# Designing a minibinder against an Entomospira phosphopantetheinyl transferase

A protein surface that mixes exposed aromatic rings with charged side chains poses a problem of balance. A binder must shield the nonpolar atoms from water without stranding a charge or hydrogen-bonding group. The surface considered here belongs to a 4'-phosphopantetheinyl transferase superfamily protein from Entomospira, and the binder is a 67-residue minibinder. All structures and binding outcomes below come from computation, not experiment.

Target sequence: MISDVISIGHDICLIDRFEPLLYREAFLKTIFGDEELNQAESRNQYKSQYLAGSWVAKESLSKAFGLGIFDWYLPDAQWLHSQQKGGRMWFFTETCGLNPRGYIVKTSVSYESNLASAVTIVLKS

Starting binder: SIDFYDEDFSNPEERKAYIKRMARKIVKIIKEHNLSEDDAVYFIFFFFDDKDFAQEVLDEVKKQMSQ

A model of the two together, with the target as the first chain:
């Protein structure tokens, strides 16, 4: 599986970019799915960090699949916390324009100070 | 997306074509999400780091919205 890495994407963004967006619901819905927004609400003072992590993950994902950020419906890929997995993972709708079926998608997000960074690798299953 | 934005558009015709394509996609998003004018302006300047380029995209979006 690891020997079948076919692409990689990376992105970084400033967390504070999301502070002015916290109350722009219509804008946020262009980027984030309903469950992403629901989970972000539960993060209190870390809401901007949660959204920035989701955003940079989607940017890295888009790069890994070779699509521009305006070329697919961003809410179709949700970067969600899962208590069973103990971290965040991807949930894709059936109609996601990235066409992630047949691939294994791995994303890692890290934070430092006011930065969020994400790497996505795509493997052929 | 930042990577597409960072490409060198020294050719004026390619720059104009890219701006028109981006504006068309953004107009679709604005209409589908019923974005207010203020949210639409913020959207454009959120995605494009270069303020002069972002303004050109905004001007083209306004043009296409009026058609």
């Amino acid at each position: 599986m690891i020997s079948d890495v076919i692409s990689i994407g990376h992105d970084i963004c400033l967390i504070d970019r999301f502070e002015p967006l916290l109350y722009r619901e219509a804008f946020l819905k262009t980027i984030f799915g309903d469950e992403e927004l629901n989970q972000a609400e539960s993060r209190n003072q870390y809401k901007s960090q949660y959204l920035a992590g989701s955003w940079v993950a989607k940017e890295s994902l888009s790069k890994a699949f070779g699509l521009g950020i305006f070329d697919w419906y961003l809410p179709d890929a949700q970067w969600l916390h899962s208590q069973q997995k103990g971290g965040r993972m991807w949930f894709f709708t059936e109609t996601c324009g990235l066409n992630p079926r047949g691939y294994i998608v791995k994303t890692s997000v890290s934070y430092e100070s006011n930065l969020a960074s994400a790497v996505t690798i795509v493997l052929k299953s | 997306s930042i990577d597409f934005y960072d490409e060198d558009f020294s050719n004026p015709e390619e720059r104009k074509a890219y701006i028109k394509r981006m504006a068309r996609k953004i107009v679709k998003i604005i209409k589908e999400h019923n974005l207010s004018e203020d949210d639409a302006v913020y959207f454009i300047f959120f995605f494009f780091d270069d303020k002069d380029f972002a303004q050109e995209v905004l001007d083209e979006v306004k043009k296409q919205m009026s058609q």

In the starting model, binder helix 1 crosses target T30 and F70, while helix 2 runs from target R24 over F27 toward W55. Each round makes replacements in the parent sequence, the best design up to that point, and is judged against it.

## The rim of the site and target R24

If the binder undergoes F4D/I19V in the first round, its complex with the target is predicted to form about as readily. Binder F4, in the amino-terminal loop, rests against target G68, whereas aspartate finds no lasting partner. Position 19 in helix 1 stays clear of the target either way. The lost ring contact appears dispensable, and the parent sequence is kept.

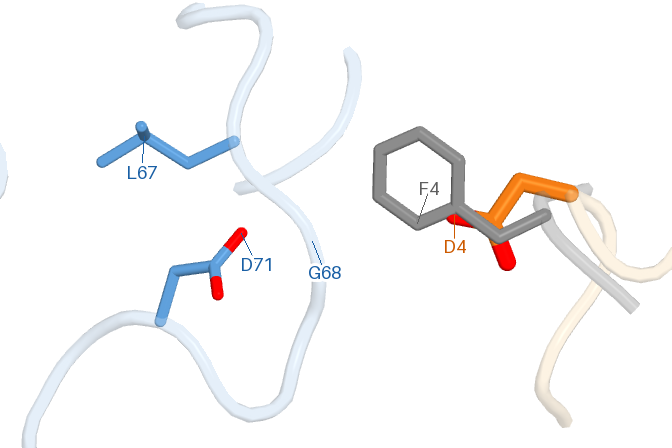
F4D near target L67, G68 and D71, with the old side chain in gray, the new one in orange and target residues in blue. These views use one predicted model apiece and draw its polar contacts as dashes; the description keeps to bonds found in a majority of the models.

Round 2 concerns D38E/F43H in helix 2, which greatly hurts predicted binding. Glutamate preserves the salt bridge to target R24. Binder F43 lies across target F27, T30 and F70, and histidine keeps the aromatic neighbours but loses T30. A smaller, more polar ring may cover this patch poorly, although the paired replacements leave the cause open.

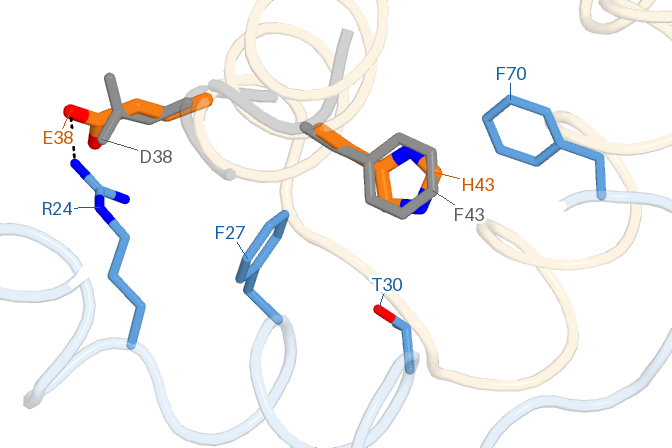
F43H and D38E with target R24, F27, T30 and F70.

Against the target, the H33Q/D38Q variant performs far worse in prediction than the parent sequence. Binder H33 in helix 1 hydrogen-bonds to the backbone of target K29 and touches T30; glutamine retains only the T30 contact. At binder position 38, the salt bridge to target R24 becomes a hydrogen bond from a neutral amide. Either change could account for the loss.

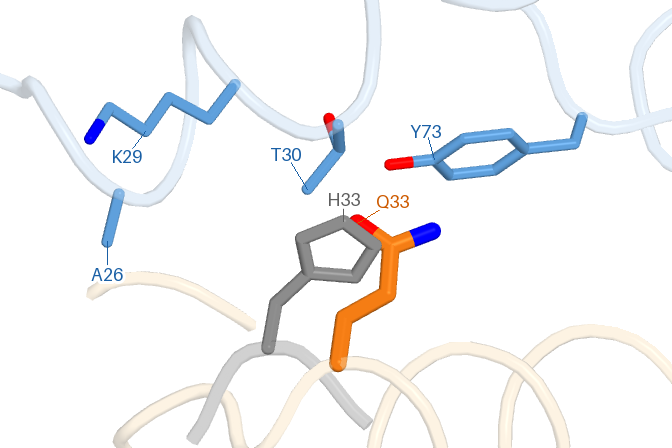
H33Q with target A26, K29, T30 and Y73.

F4Y/D39K is a large computed loss for binding. Binder Y4 meets target I69 instead of G68, while K39 in helix 2 gives up the salt bridge to target R24 and lies against A26 and T30. The binder shifts, drawing its M22 off target F70 and its I29 and H33 off T30. Charge reversal beside an arginine is the likelier cause, since position 4 has already tolerated a harsher replacement.

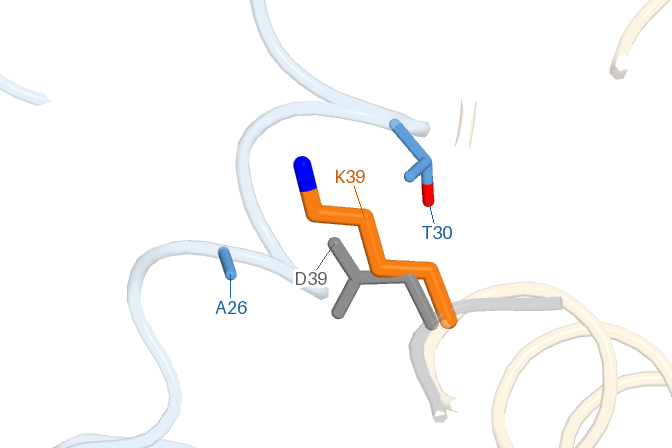
D39K near target A26 and T30, with the old binder superimposed on the new pose.

## The nonpolar face around target F27 and F70

Once Y42I/F47M is introduced in helix 2, the binder is predicted to bind more tightly, and this variant becomes the parent sequence. Binder I42 keeps target R24 and F27 but releases P20 and L21. M47 retains target I31, W55 and F70 while leaving I69, and binder D38 loses its salt bridge to target R24. These lost contacts do not explain the improvement. Slimmer nonpolar side chains may let the helix seat more comfortably, but neither replacement can be credited alone.

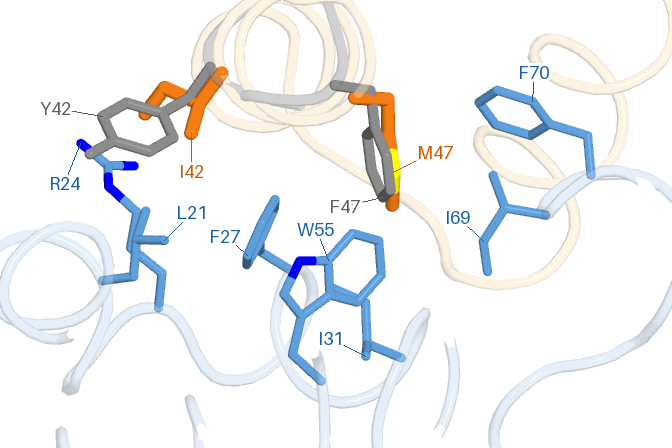
F47M and Y42I with target L21, R24, F27, I31, W55, I69 and F70.

On this prediction, I29V/L35K would make binding much weaker. Binder I29 in helix 1 spans target T30 and F70, whereas the shorter valine only grazes F70. Binder L35, in the loop between the helices, covers target A26 and T30; lysine keeps T30 alone. The salt bridge from binder D39 to target R24 also disappears, suggesting that the disturbance spreads beyond the thinned nonpolar cover.

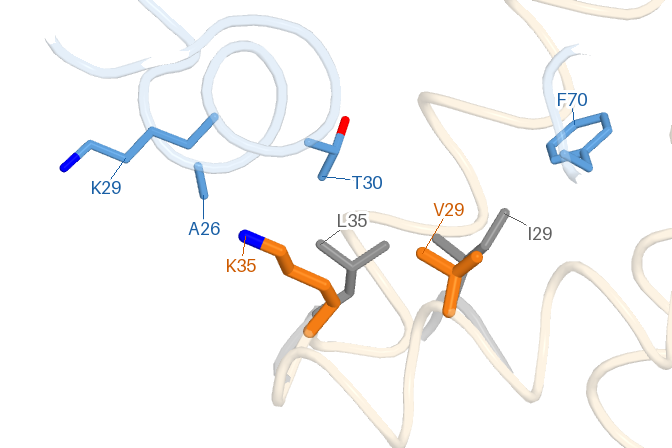
L35K and I29V near target A26, K29, T30 and F70, with the old binder superimposed on the new pose.

If the binder undergoes F46W/F48R, the complex is expected to form far less readily. Binder F46 in helix 2 occupies a pocket lined by target R17, F18, L21, F27, I31 and W55, and its backbone hydrogen-bonds to R17. Tryptophan keeps all of this and adds a bond to the R17 backbone. In the following binder loop, however, R48 loses the contact that phenylalanine makes with target F70. That loss, or strain from the larger indole, may outweigh the added bond.

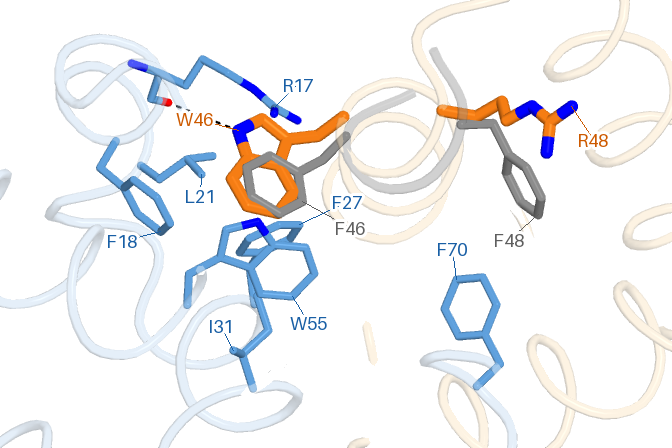
F46W and F48R with target R17, F18, L21, F27, I31, W55 and F70.

The next round takes up K25H/F46L, which severely hurts modelled binding. Binder H25 in helix 1 still touches target F70 but lacks the lysine's salt bridge to D71, which binder R21 now makes instead. Leucine at position 46 reaches only target F18 and F27, and the backbone bond to R17 is gone. An underfilled pocket is a plausible explanation, though K25H may contribute.

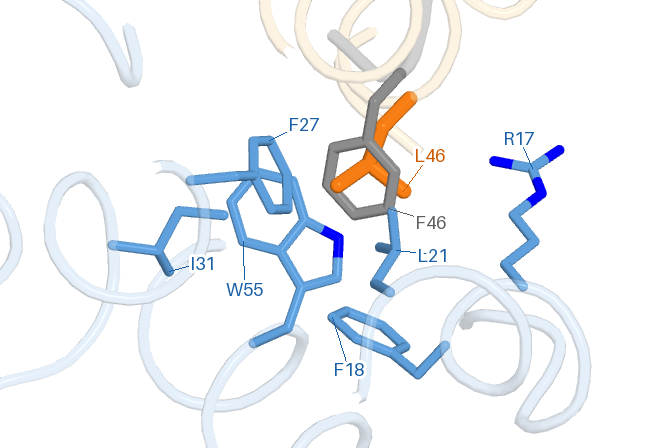
F46L with target R17, F18, L21, F27, I31 and W55.

The D3Y/M47R variant is predicted to perform worse than the parent sequence. Tyrosine removes a salt bridge between the binder's amino-terminal loop and target K63. Binder R47 hydrogen-bonds to the backbone of target T30 and touches I69 and F70, but abandons I31 and W55. Binder H33 gains a hydrogen bond to target Y73, yet the new polar contacts apparently fail to repay what is lost.

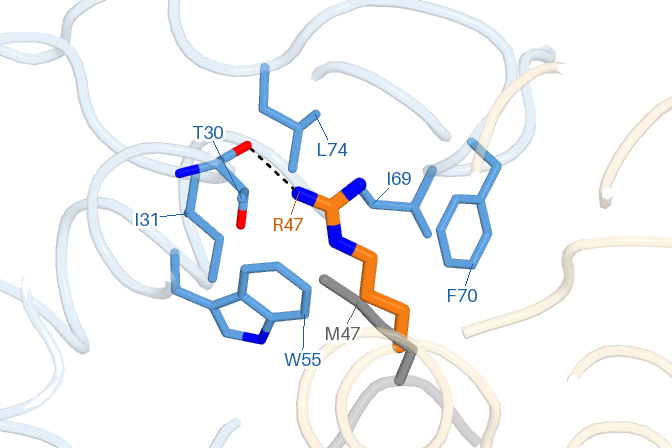
M47R with target T30, I31, W55, I69, F70 and L74.

H33L/F46Q is a major predicted loss for binding. In the parent sequence, binder H33 lies against target K29, T30 and Y73, and F46 fills the pocket beside W55. The variant cannot be placed reliably on the target, so its contacts are unknown. A polar amide would be expected to suit that pocket badly, but the effect of H33L cannot be separated.

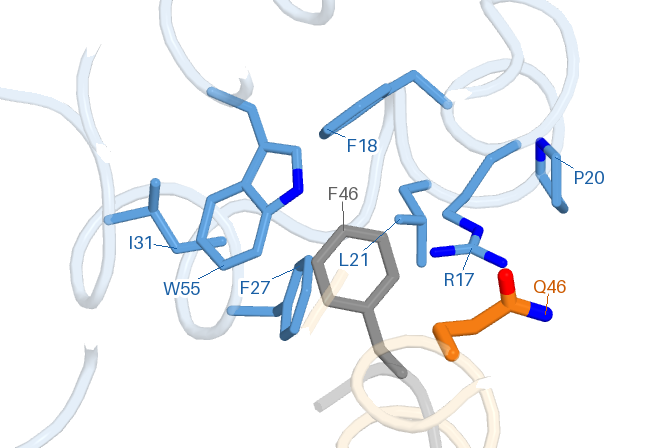
F46Q with target R17, F18, P20, L21, F27, I31 and W55.

Once L35K/F48Q is introduced, the modelled binder becomes much weaker. Again no trustworthy placement emerges. Both replacements put polar side chains in binder loops where nonpolar ones cover the target, L35 over A26 and T30, and F48 over F70. Each position has now figured in two large losses, always alongside another change.

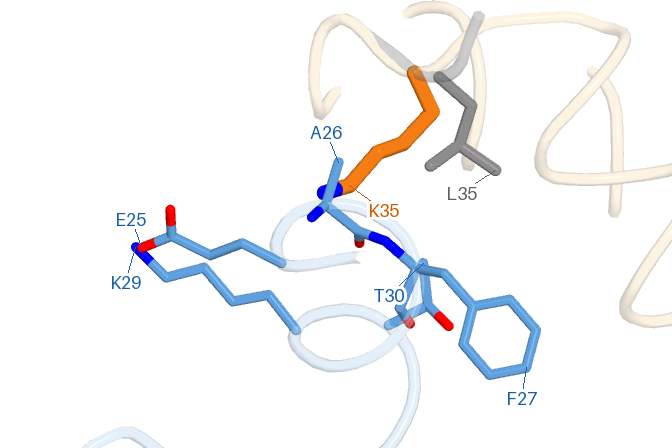
L35K near target E25, A26, F27, K29 and T30, with the variant superimposed on the earlier design's pose.

## Helix 2 and the amino-terminal loop

On this prediction, F43Y/M47R would weaken binding. Binder Y43 preserves the phenylalanine's contacts with target F27, T30 and F70. R47 again bonds to the target T30 backbone and leaves I31 and W55. The recurrence points to arginine, whose charge is probably costly in these nonpolar surroundings.

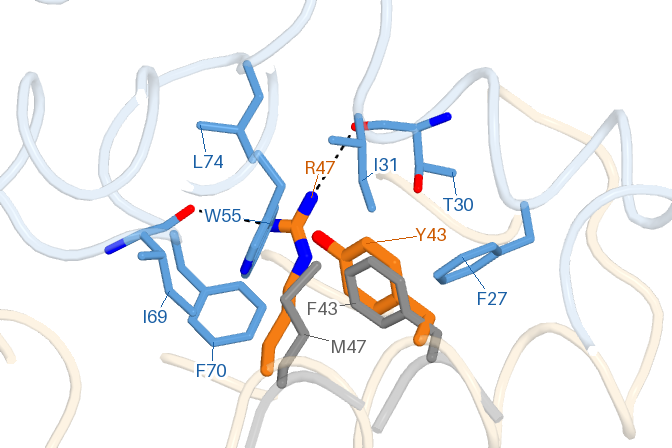
M47R and F43Y with target F27, T30, I31, W55, I69, F70 and L74.

If the binder undergoes Y5R/F43Y, the complex is predicted to form more readily, and both replacements enter the parent sequence. Binder R5 brushes target D71, where Y5 has no stable contact, and may add some electrostatic attraction. Y43 keeps target F27, T30 and F70. Binder I29 exchanges target F70 for Y73, and binder H33 hydrogen-bonds to Y73. That bond also appears in both weaker M47R variants, so it is no guarantee of improvement, and the share due to each replacement remains uncertain.

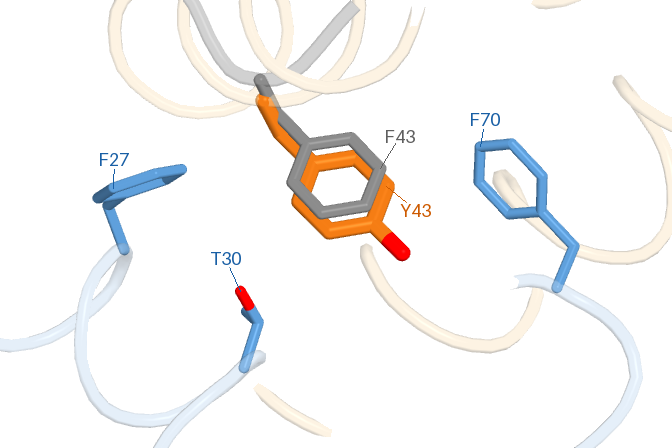
F43Y with target F27, T30 and F70.

Turning to E37D/D38E, predicted binding is essentially unchanged, and the parent sequence stays. Binder position 37 makes no persistent target contact with either acid. The longer E38 forms a salt bridge with target R24, which D38 now scarcely reaches. Such an exposed ion pair may gain little over hydration. This tolerance also suggests that F43H drives the loss in round 2, although the parent differs.

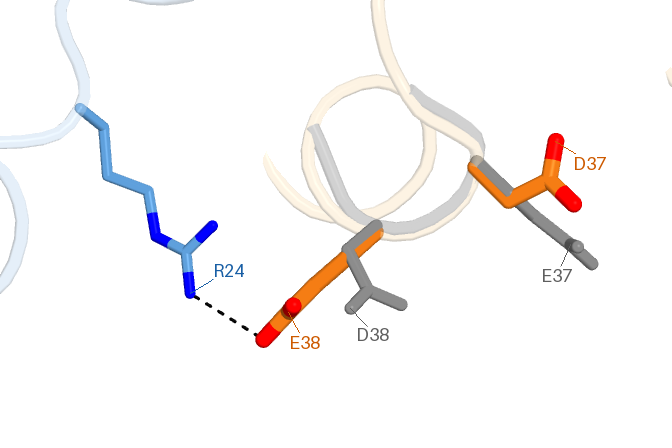
D38E and E37D near target R24.

Against the target, the I26V/Y43R variant fares far worse in the model than the parent sequence. Binder V26 in helix 1 maintains contact with target F70. R43 keeps target F27 and T30, even hydrogen-bonding to the latter, but loses F70, while binder M47 slips off target I31. Arginine seems a poor substitute for a ring between two phenylalanines, though the shorter valine may also matter.

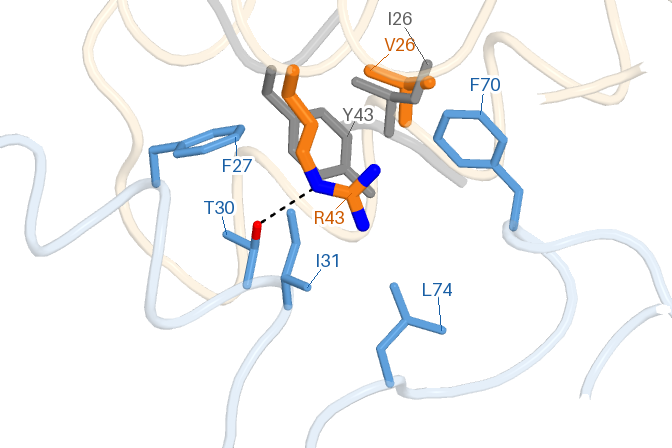
Y43R and I26V with target F27, T30, I31, F70 and L74.

Y43E/F46I is a large loss for predicted binding. Like arginine, binder E43 hydrogen-bonds to target T30 and leaves F70. I46 loses target L21, I31 and the backbone bond to R17, and binder H33 no longer bonds to target Y73. With both rings removed, the central nonpolar surface is probably poorly covered.

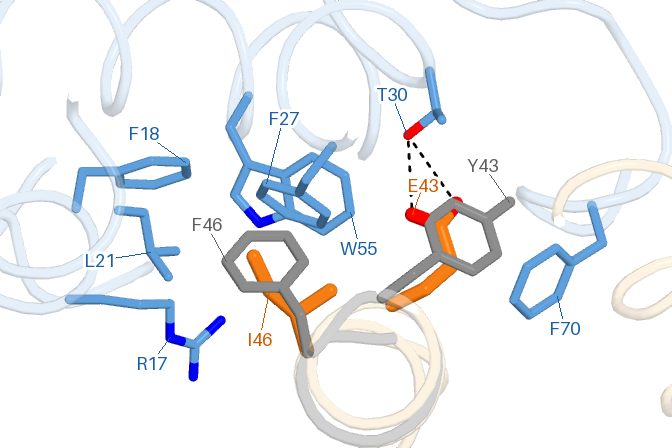
F46I and Y43E with target R17, F18, L21, F27, T30, W55 and F70.

Once S1L/F4K is introduced, the binder is predicted to be neither tighter nor weaker. A glancing contact with target E59 passes from binder position 1 to K4, and binder M47 loses target I31. The lysine forms no salt bridge, consistent with a loosely engaged terminus, and neither replacement is retained.

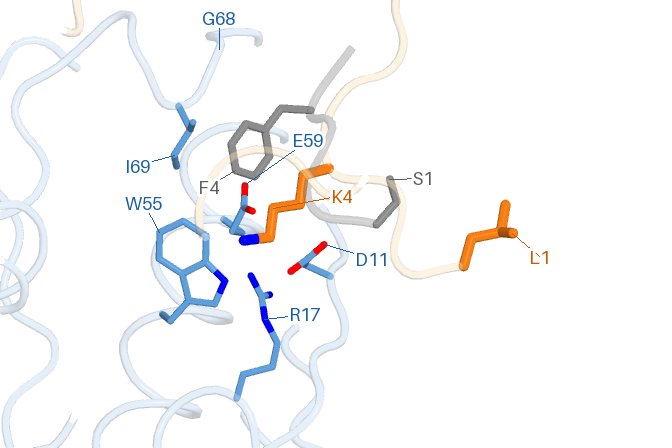
F4K and S1L near target D11, R17, W55, E59, G68 and I69.

On this prediction, I2L/F4G would make binding little different, so the parent sequence stands. Binder L2 skims target E59 and G68, which I2 does not, and position 4 has no regular partner before or after. Binder M47 trades target I31 for I69 while keeping W55. Even removing the side chain at position 4 appears to cost little.

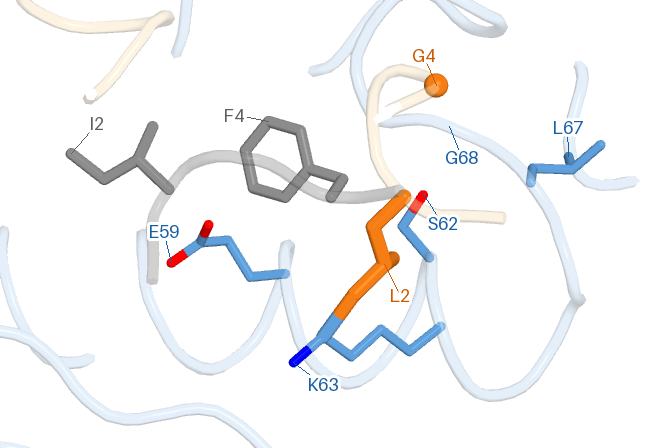
I2L and F4G near target E59, S62, K63, L67 and G68, with the old binder superimposed on the new pose.

If the binder undergoes I2L/M47Q, the complex is expected to form less readily. Binder L2 stays clear of the target, while Q47 touches target I69 and F70 but loses I31 and W55. Since I2L is tolerated in the preceding round, glutamine is the probable cause. It resembles methionine in length, which suggests that polarity matters here.

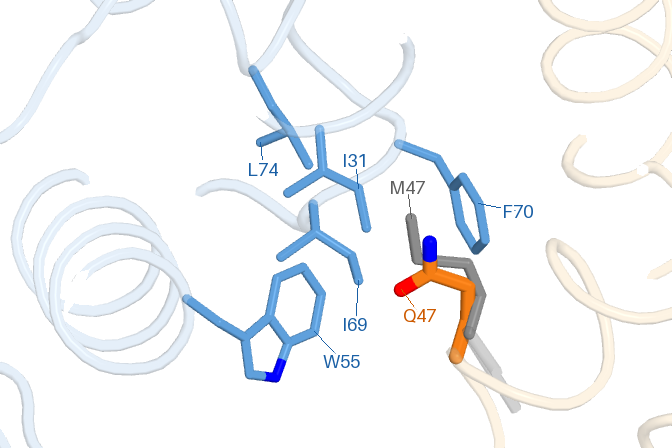
M47Q with target I31, W55, I69, F70 and L74.

## The assembled interface

The best design overall carries Y5R/Y42I/F43Y/F47M. It is predicted to bind better than the starting sequence, and its interface is modelled with confidence.

Final binder: SIDFRDEDFSNPEERKAYIKRMARKIVKIIKEHNLSEDDAVIYIFFMFDDKDFAQEVLDEVKKQMSQ

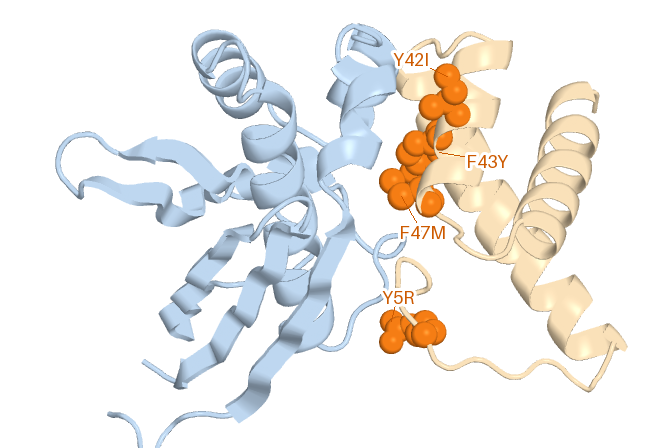
The whole final complex, with the target in pale blue, the binder in pale orange and side chains that differ from the start as orange spheres.

## What the target asks of a binder

The predictions favor a nonpolar core supplied by binder helix 2, although paired replacements make each positional preference an inference. Phenylalanine at position 46 fills the pocket formed by target R17, F18, L21, F27, I31 and W55, and no variant with a substitute matches it. Position 43 suits tyrosine or phenylalanine across target F27, T30 and F70. Methionine at 47, reaching target W55, works well together with isoleucine at 42.

Around this core, the models favor keeping binder M22, I26 and F48 against target F70, and I29 and L35 over T30. At the rim, binder D39 pairs with target R24, K25 with D71, and H33 with Y73. Binder positions 1, 2 and 4 appear permissive, as do acid exchanges at 37 and 38.

The predictions disfavor histidine or charged residues at binder position 43, arginine or glutamine at 47, a positive charge at 39, and polar replacements at 35 and 48. In these models, an added hydrogen bond does not make up for lost nonpolar cover.